The target is the cyanophage baseplate Pam3 plug gp18 domain-containing protein from Morganellaceae.

Target sequence: MIYKIPVSNEPIQEQLFTVFGMNLRLTLYYNQLSKGWQFDLFDANNNRMITQMQGLAVNAPSLIEKNLPFIFLLSDKSRFGINAIAQNELGERLLLYIVDKGVWHETIWQTA

Starting antibody Fv, with heavy and light chains each numbered sequentially: VH: QVQLQESGPGLVKPSQTLSLTCSFSGFSSSTKAVGSGWIRQPSGKGLEWLAYIEDNTLILFNPSLKSRLTISKDTSKNQVSLKITSVTAADTAVYFCARQYRDDREYWGQGTLVTVSS VL: DIQMTQSTSSLSASVGDRVTITCRASQRVYNLLAWYQQKPGKAVKLLIYYASRLQSGVPSRFSGSGSGTDYTLTISSLQQEDFATYFCQQEFLIPKTFGQGTKLEIK

Modelled complex:
Amino acid sequence: MIYKIPVSNEPIQEQLFTVFGMNLRLTLYYNQLSKGWQFDLFDANNNRMITQMQGLAVNAPSLIEKNLPFIFLLSDKSRFGINAIAQNELGERLLLYIVDKGVWHETIWQTA
Amino acid sequence: QVQLQESGPGLVKPSQTLSLTCSFSGFSSSTKAVGSGWIRQPSGKGLEWLAYIEDNTLILFNPSLKSRLTISKDTSKNQVSLKITSVTAADTAVYFCARQYRDDREYWGQGTLVTVSS
Amino acid sequence: DIQMTQSTSSLSASVGDRVTITCRASQRVYNLLAWYQQKPGKAVKLLIYYASRLQSGVPSRFSGSGSGTDYTLTISSLQQEDFATYFCQQEFLIPKTFGQGTKLEIK
Repeated sequence: MIYKIPVSNEPIQEQLFTVFGMNLRLTLYYNQLSKGWQFDLFDANNNRMITQMQGLAVNAPSLIEKNLPFIFLLSDKSRFGINAIAQNELGERLLLYIVDKGVWHETIWQTA
Repeated sequence: QVQLQESGPGLVKPSQTLSLTCSFSGFSSSTKAVGSGWIRQPSGKGLEWLAYIEDNTLILFNPSLKSRLTISKDTSKNQVSLKITSVTAADTAVYFCARQYRDDREYWGQGTLVTVSS
Repeated sequence: DIQMTQSTSSLSASVGDRVTITCRASQRVYNLLAWYQQKPGKAVKLLIYYASRLQSGVPSRFSGSGSGTDYTLTISSLQQEDFATYFCQQEFLIPKTFGQGTKLEIK
């Protein structure tokens, strides 16, 4: 399964959603010092934080090391081999994906 | 002004491969595109989303058709292409391409009819 | 897959009428809902994205609303050029899926 996350370029934003049977709260924020986006992920089912201040990398999975059924993917054409995302480049039309961990290698990362 | 034009064979025999090309033009290089997709509409029926390719590395397919679909881009020609293998009469449709931009604008072509017939 | 249902396949109205077209998703789509206008032989036009945001160049008589599973497209004062088929689309779960369409006919 592959889901899109409704995100914007607001410097702090929060979304609540249910995927993979989990009730999640995602907080995205732009860190001016590191010049990048970070996130906190909260598990409402178990009332606990899964991760905090996690960096969001371009064209690389986030959360792959966690015991979760999914990963996060940020896709951005303007970052050829660069792991930095300007605040105004997080798109309002869903640049962030939540992807089933078992299939992300098979269907998603192909070079042109 | 952004313009998209689909190009296809018109008629394809069953079991063959259907190849489509979307050519796009307009907007200066300062206008950032996100990606391009393919949508089809059988006669008198609804729209079916097929595939999407971002200008970077991300490719998404309709899972029900994934084994038959290939999507690619040629940045030097401003083109995106779709192939559908092993076609049947069920693949007869008008095929549209669409292109999405970072300022949330989205544009479609006028569509091209492809008929699968013996 | 998320099924999108437009309960009305055809709707007749007069110029100047307020028209409402509805769309129901089989599960929550978190406002990742778009509305499209289709006329025969013409490129499909995006009208509304993220449930309520108007694409640039779309007349202000078009508006979108809704949340959860229930969404609406409203035309506040129908014009002659609004005679078309209207589709909703969800963008939350891949594959993106469309409603079957509502044909708006001018009486």

All structures and outcomes below are model predictions, and none has been checked by experiment.

Trial 1. Heavy L60, in CDR-H2, packs against target I2. What does L60Q do?

Prediction: Computed binding goes down sharply, and the starting design remains the incumbent. The variant has no reliable pose, but a polar amide plausibly suits this hydrophobic contact poorly.

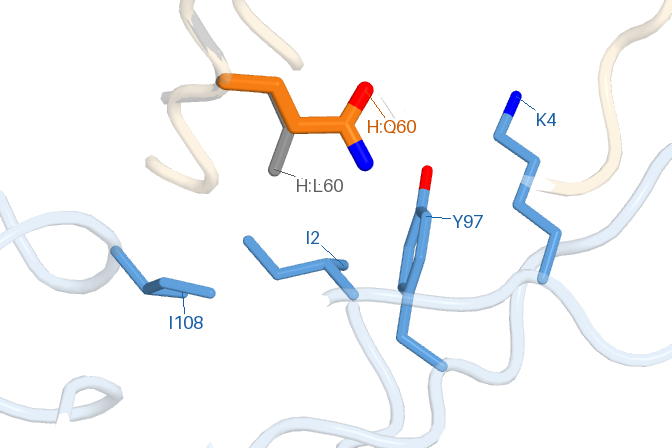
Heavy L60Q overlaid on the earlier pose near target I2 and Y97, with the old side chain gray, the new one orange and target residues blue. The close-ups each come from a single predicted structure, whose polar contacts are dashed; the text goes by what most predictions agree on, which may be fewer bonds.

Trial 2. Heavy V34, in CDR-H1, has no consistent target contact. How does V34Y compare?

Prediction: It is superior by the score and becomes the incumbent. The tyrosine lies against target K77, S78, E92 and R93 and hydrogen-bonds to E92. Its long, polar-tipped side chain apparently reaches a surface that valine cannot.

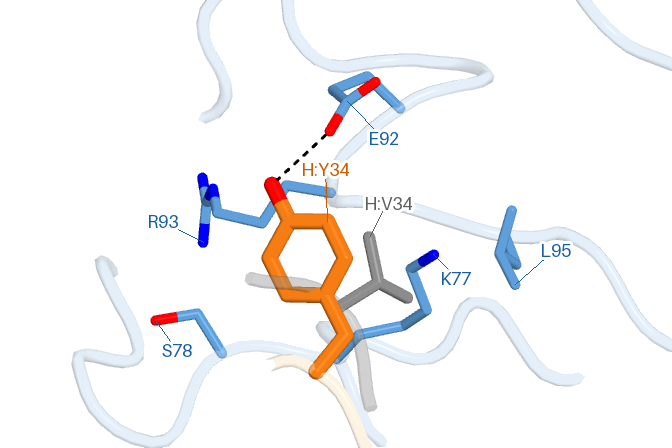
Heavy V34Y with target K77, S78, E92 and R93.

Trial 3. Heavy E54, in CDR-H2, hydrogen-bonds to target S75 and Y97 and rests against K77. What follows from E54L?

Prediction: The variant is predicted to bind far more weakly and is dropped. No dependable pose emerges, although leucine's inability to make either hydrogen bond is a likely cause.

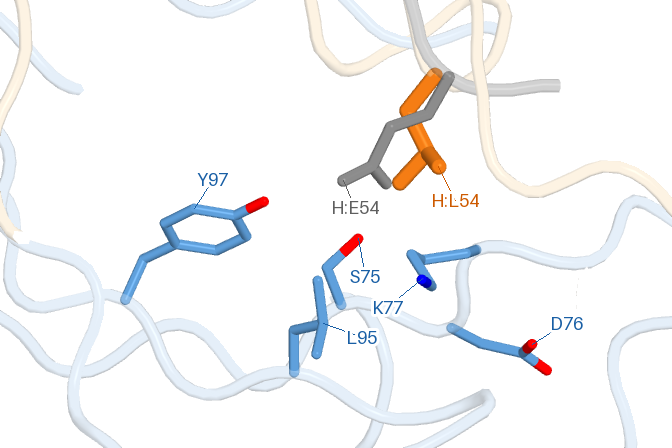
Heavy E54L overlaid on the earlier pose near target S75, K77 and Y97.

Trial 4. Heavy Y34 contacts target K77, S78, E92 and R93. Heavy N56, in CDR-H2, hydrogen-bonds to target S75 and the D76 backbone and touches K77. What if Y34Q and N56H are combined?

Prediction: The pair is expected to reduce affinity greatly, and neither is kept. The pose is uncertain, so lost ring packing and disturbed hydrogen bonds both remain possible explanations.

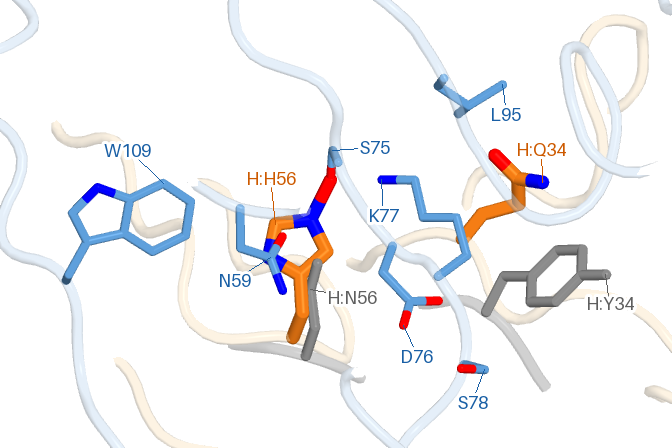
Heavy Y34Q and N56H with target S75, D76, K77 and S78.

Trial 5. Light K96, in CDR-L3, makes no lasting contact with the target. What does K96Y change?

Prediction: Computed binding goes up, and the mutation joins the incumbent. The tyrosine only grazes target K4 and Y97, so contacts explain little. Removing a positive charge near target K4 may help.

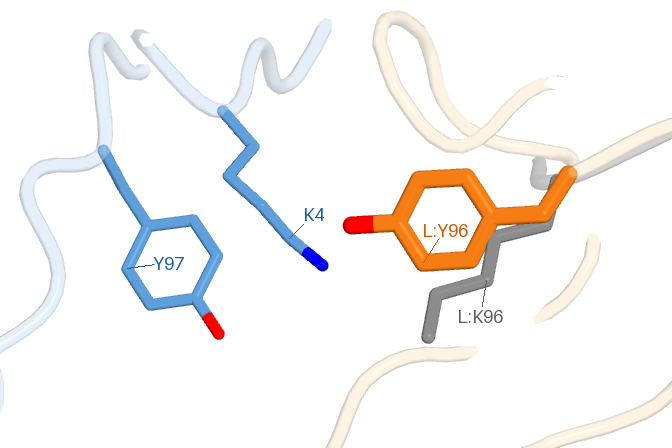
Light K96Y with target K4 and Y97.

Trial 6. Heavy Y34 holds its patch around target E92, while light F92, in CDR-L3, lies against target Y3 and shares a backbone hydrogen bond with K4. How does heavy Y34L with light F92G fare?

Prediction: This variant is far inferior by the score and is set aside. It cannot be placed with confidence. Losing aromatic packing could be responsible, but the two mutations' effects cannot be separated.

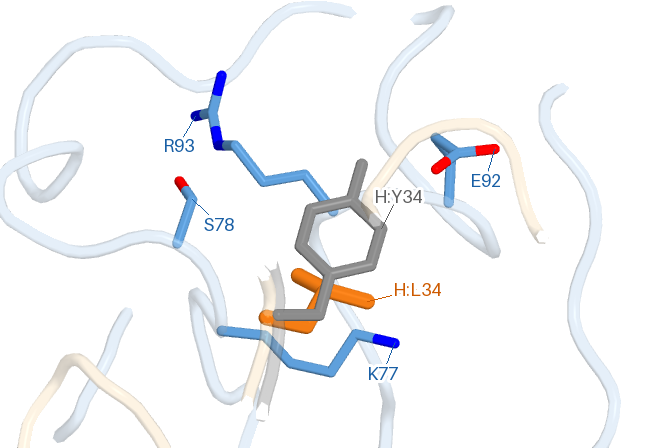
Heavy Y34L overlaid on the earlier pose near target K77, S78, E92 and R93.

Trial 7. Heavy N56 now hydrogen-bonds to target S75 and the backbones of D76 and K77, and also touches R79. What is the effect of N56R?

Prediction: Predicted binding is reduced, so asparagine stays. Arginine merely brushes target D76, S78, R79, G81 and Q110. Heavy T57 gains hydrogen bonds to target N59 and D76, but heavy I59 loses its backbone bond to target I108. Arginine is probably too long for the close network that asparagine makes.

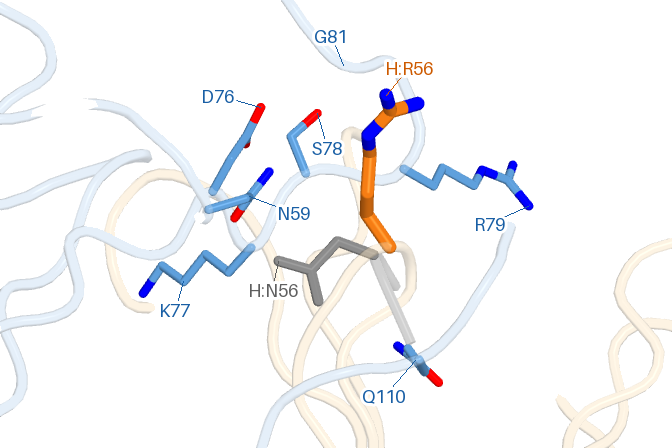
Heavy N56R with target D76, S78, R79, G81 and Q110.

Trial 8. Heavy E54 and N56 both hydrogen-bond to target S75, with further bonds to target Y97 and the D76–K77 backbone, respectively. What happens with E54Y plus N56D?

Prediction: Computed binding goes down steeply, and the incumbent stands. The tyrosine packs against target K77 and the aspartate makes only glancing contacts. Heavy I59 also loses its bond to target I108, and heavy R102 its salt bridge to target E89. The vanished hydrogen bonds around target S75 likely matter, though neither mutation is isolated.

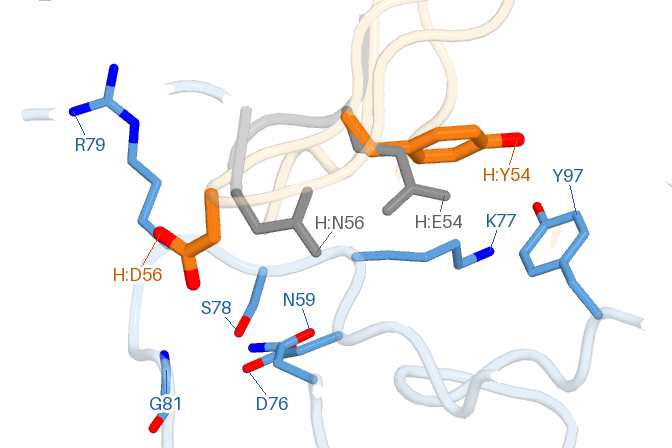
Heavy E54Y and N56D with target D76, K77, R79 and Y97.

Trial 9. Heavy T57, in CDR-H2, hydrogen-bonds to the backbone of target Q110, and heavy Q100, in CDR-H3, just reaches target K77. What do T57G and Q100E do together?

Prediction: They are expected to enhance affinity, and both are carried forward. The glutamate forms a salt bridge with target K77. The backbones of heavy G57 and K73 bond to target Q110, while packing is lost between heavy I59 and target Q110 and between heavy L60 and target I2. Charge pairing, glycine's flexibility or both could account for the gain.

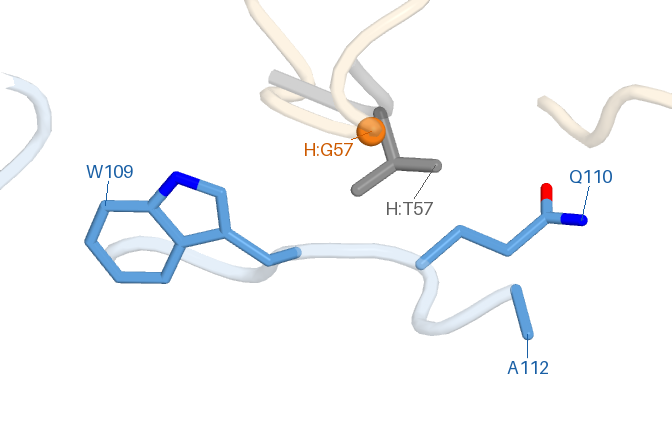
Heavy T57G with target W109, Q110 and A112.

Trial 10. Heavy E54 still bonds to target S75 and Y97 beside K77. How does E54N compare?

Prediction: It is inferior by the score and is not kept. Asparagine retains the target S75 bond and K77 packing but loses Y97. Heavy N56 loses its own S75 bond and K77 packing, although heavy R102 gains a salt bridge to target E92. A shorter, neutral side chain seems to support only part of the network.

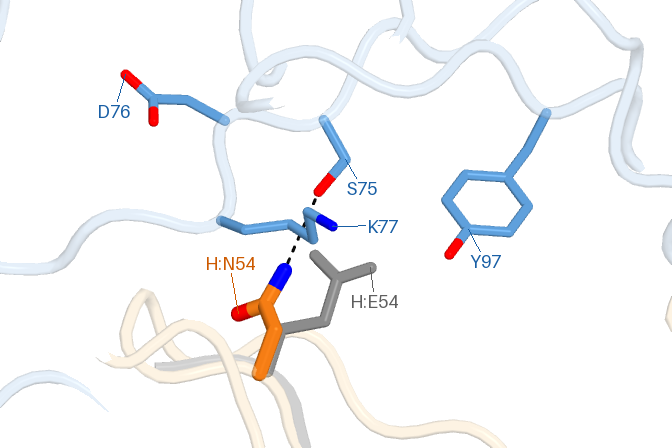
Heavy E54N with target S75, K77 and Y97.

Trial 11. Heavy D55, in CDR-H2, shares a backbone hydrogen bond with target K77 and packs against S78 and R79. Heavy R102, in CDR-H3, forms a salt bridge with target E89 and touches E92. What results from D55K with R102Y?

Prediction: Predicted binding is greatly reduced, and both are discarded. The lysine only skims target K77, S78 and F80, and the tyrosine finds no stable partner. Heavy Y34 loses target E92, and heavy N56 its backbone bond to target K77, though each gains another contact. Repulsion from the basic target loop and the missing salt bridge may both contribute.

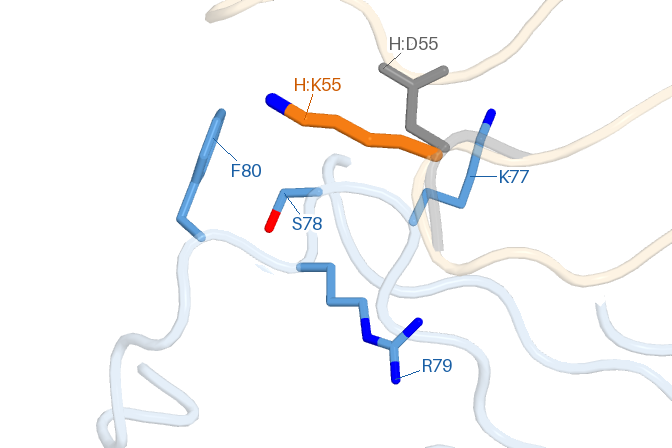
Heavy D55K with target K77, S78, R79 and F80.

Trial 12. Heavy K32, in CDR-H1, has no persistent target contact. What does K32S do?

Prediction: Predicted binding is essentially unchanged, and the incumbent keeps lysine. Serine does not engage the target either, suggesting that this position contributes little.

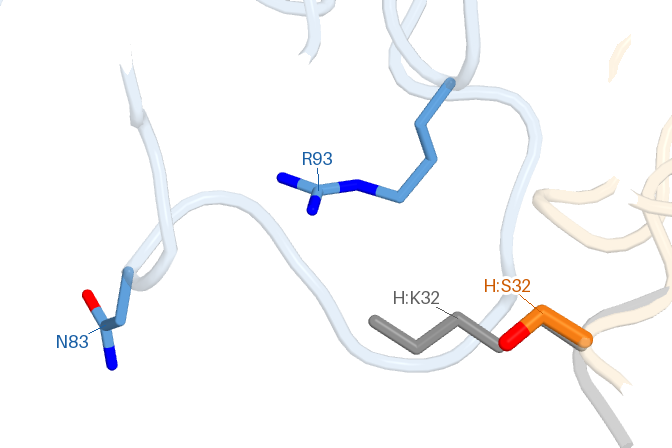
Heavy K32S with target N83 and R93.

Trial 13. Heavy E54 contacts target S75, K77 and Y97. What if E54A trims it to a methyl group?

Prediction: The variant is predicted to bind more weakly, so glutamate remains. Alanine scarcely reaches target K77 and makes neither hydrogen bond, while heavy L58 gains packing against target T107. The lost bonds probably explain the decline. Leucine's larger penalty, in an earlier incumbent, may reflect an added cost of nonpolar bulk.

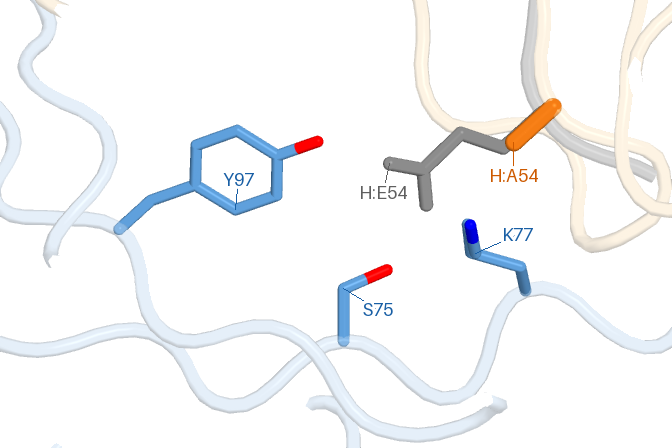
Heavy E54A with target S75, K77 and Y97.

Trial 14. Light F92 packs against target Y3 and bonds backbone to backbone with K4. How does F92Q fare?

Prediction: It is far inferior by the score and is rejected. Glutamine keeps both contacts and adds a hydrogen bond to the target K4 backbone, so local contacts do not explain the drop. Elsewhere, heavy L58 gains target L73, but light Y30 loses its bond to target T18, light Y50 leaves target P6, and heavy L60 leaves target Y97. The phenyl ring may help position the wider interface.

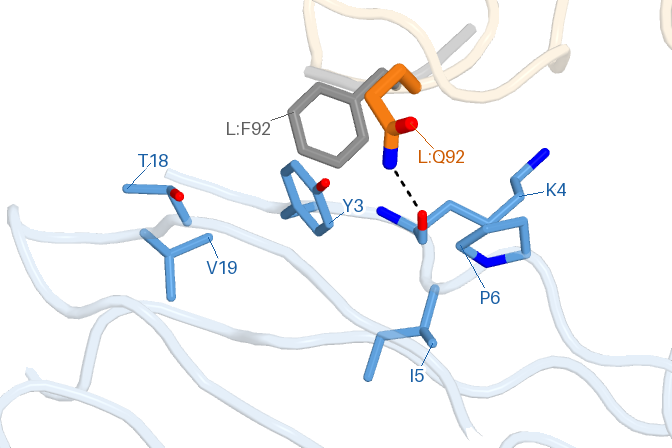
Light F92Q with target Y3, K4, P6 and T18.

Trial 15. Light Y50, in CDR-L2, rests on target P6. What follows from Y50M?

Prediction: Computed binding stays about level, and the incumbent is retained. Methionine touches target P6 only lightly, while heavy Y34 regains packing against target S78. An aromatic ring appears dispensable here.

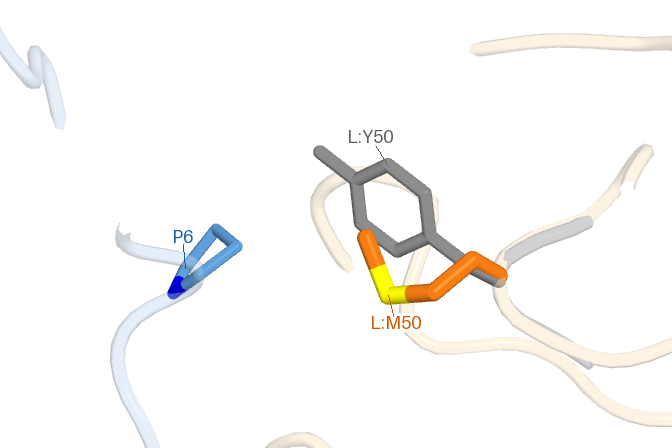
Light Y50M with target P6.

The best design overall carries heavy V34Y, T57G and Q100E and light K96Y. It is predicted to bind far more tightly than the start, with a confidently modelled interface.

Final design: VH: QVQLQESGPGLVKPSQTLSLTCSFSGFSSSTKAYGSGWIRQPSGKGLEWLAYIEDNGLILFNPSLKSRLTISKDTSKNQVSLKITSVTAADTAVYFCAREYRDDREYWGQGTLVTVSS VL: DIQMTQSTSSLSASVGDRVTITCRASQRVYNLLAWYQQKPGKAVKLLIYYASRLQSGVPSRFSGSGSGTDYTLTISSLQQEDFATYFCQQEFLIPYTFGQGTKLEIK

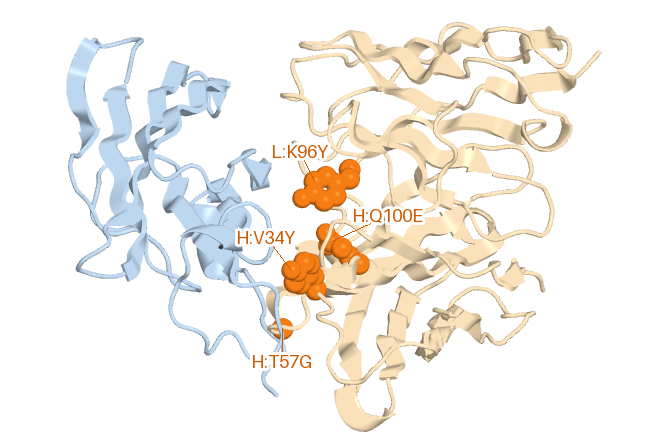
The final complex, with the target pale blue, the binder pale orange and side chains that differ from the start as orange spheres.

The predictions favor a closely fitted polar network around target S75–R79. This means glutamate at heavy 54 for target S75 and Y97, asparagine at heavy 56 for S75 and the adjoining backbone, and tyrosine at heavy 34 to reach target K77, E92 and R93. They also favor complementary charges, with heavy E100 and D55 near target K77 and R79 and heavy R102 at target E89. These residues, like heavy G57, are tested only in paired mutations.

Toward the target's N-terminal strand and Y97, the preferred side chains are hydrophobic or aromatic: light F92, light Y96 and heavy L60, alongside backbone bonds from light F92 and I94 to target K4 and I2. Heavy 32 and light 50 tolerate the replacements tried. The predictions argue against shortening heavy E54 or making it nonpolar, putting arginine at heavy 56, and placing glutamine at heavy 60 or light 92, even where it adds a hydrogen bond.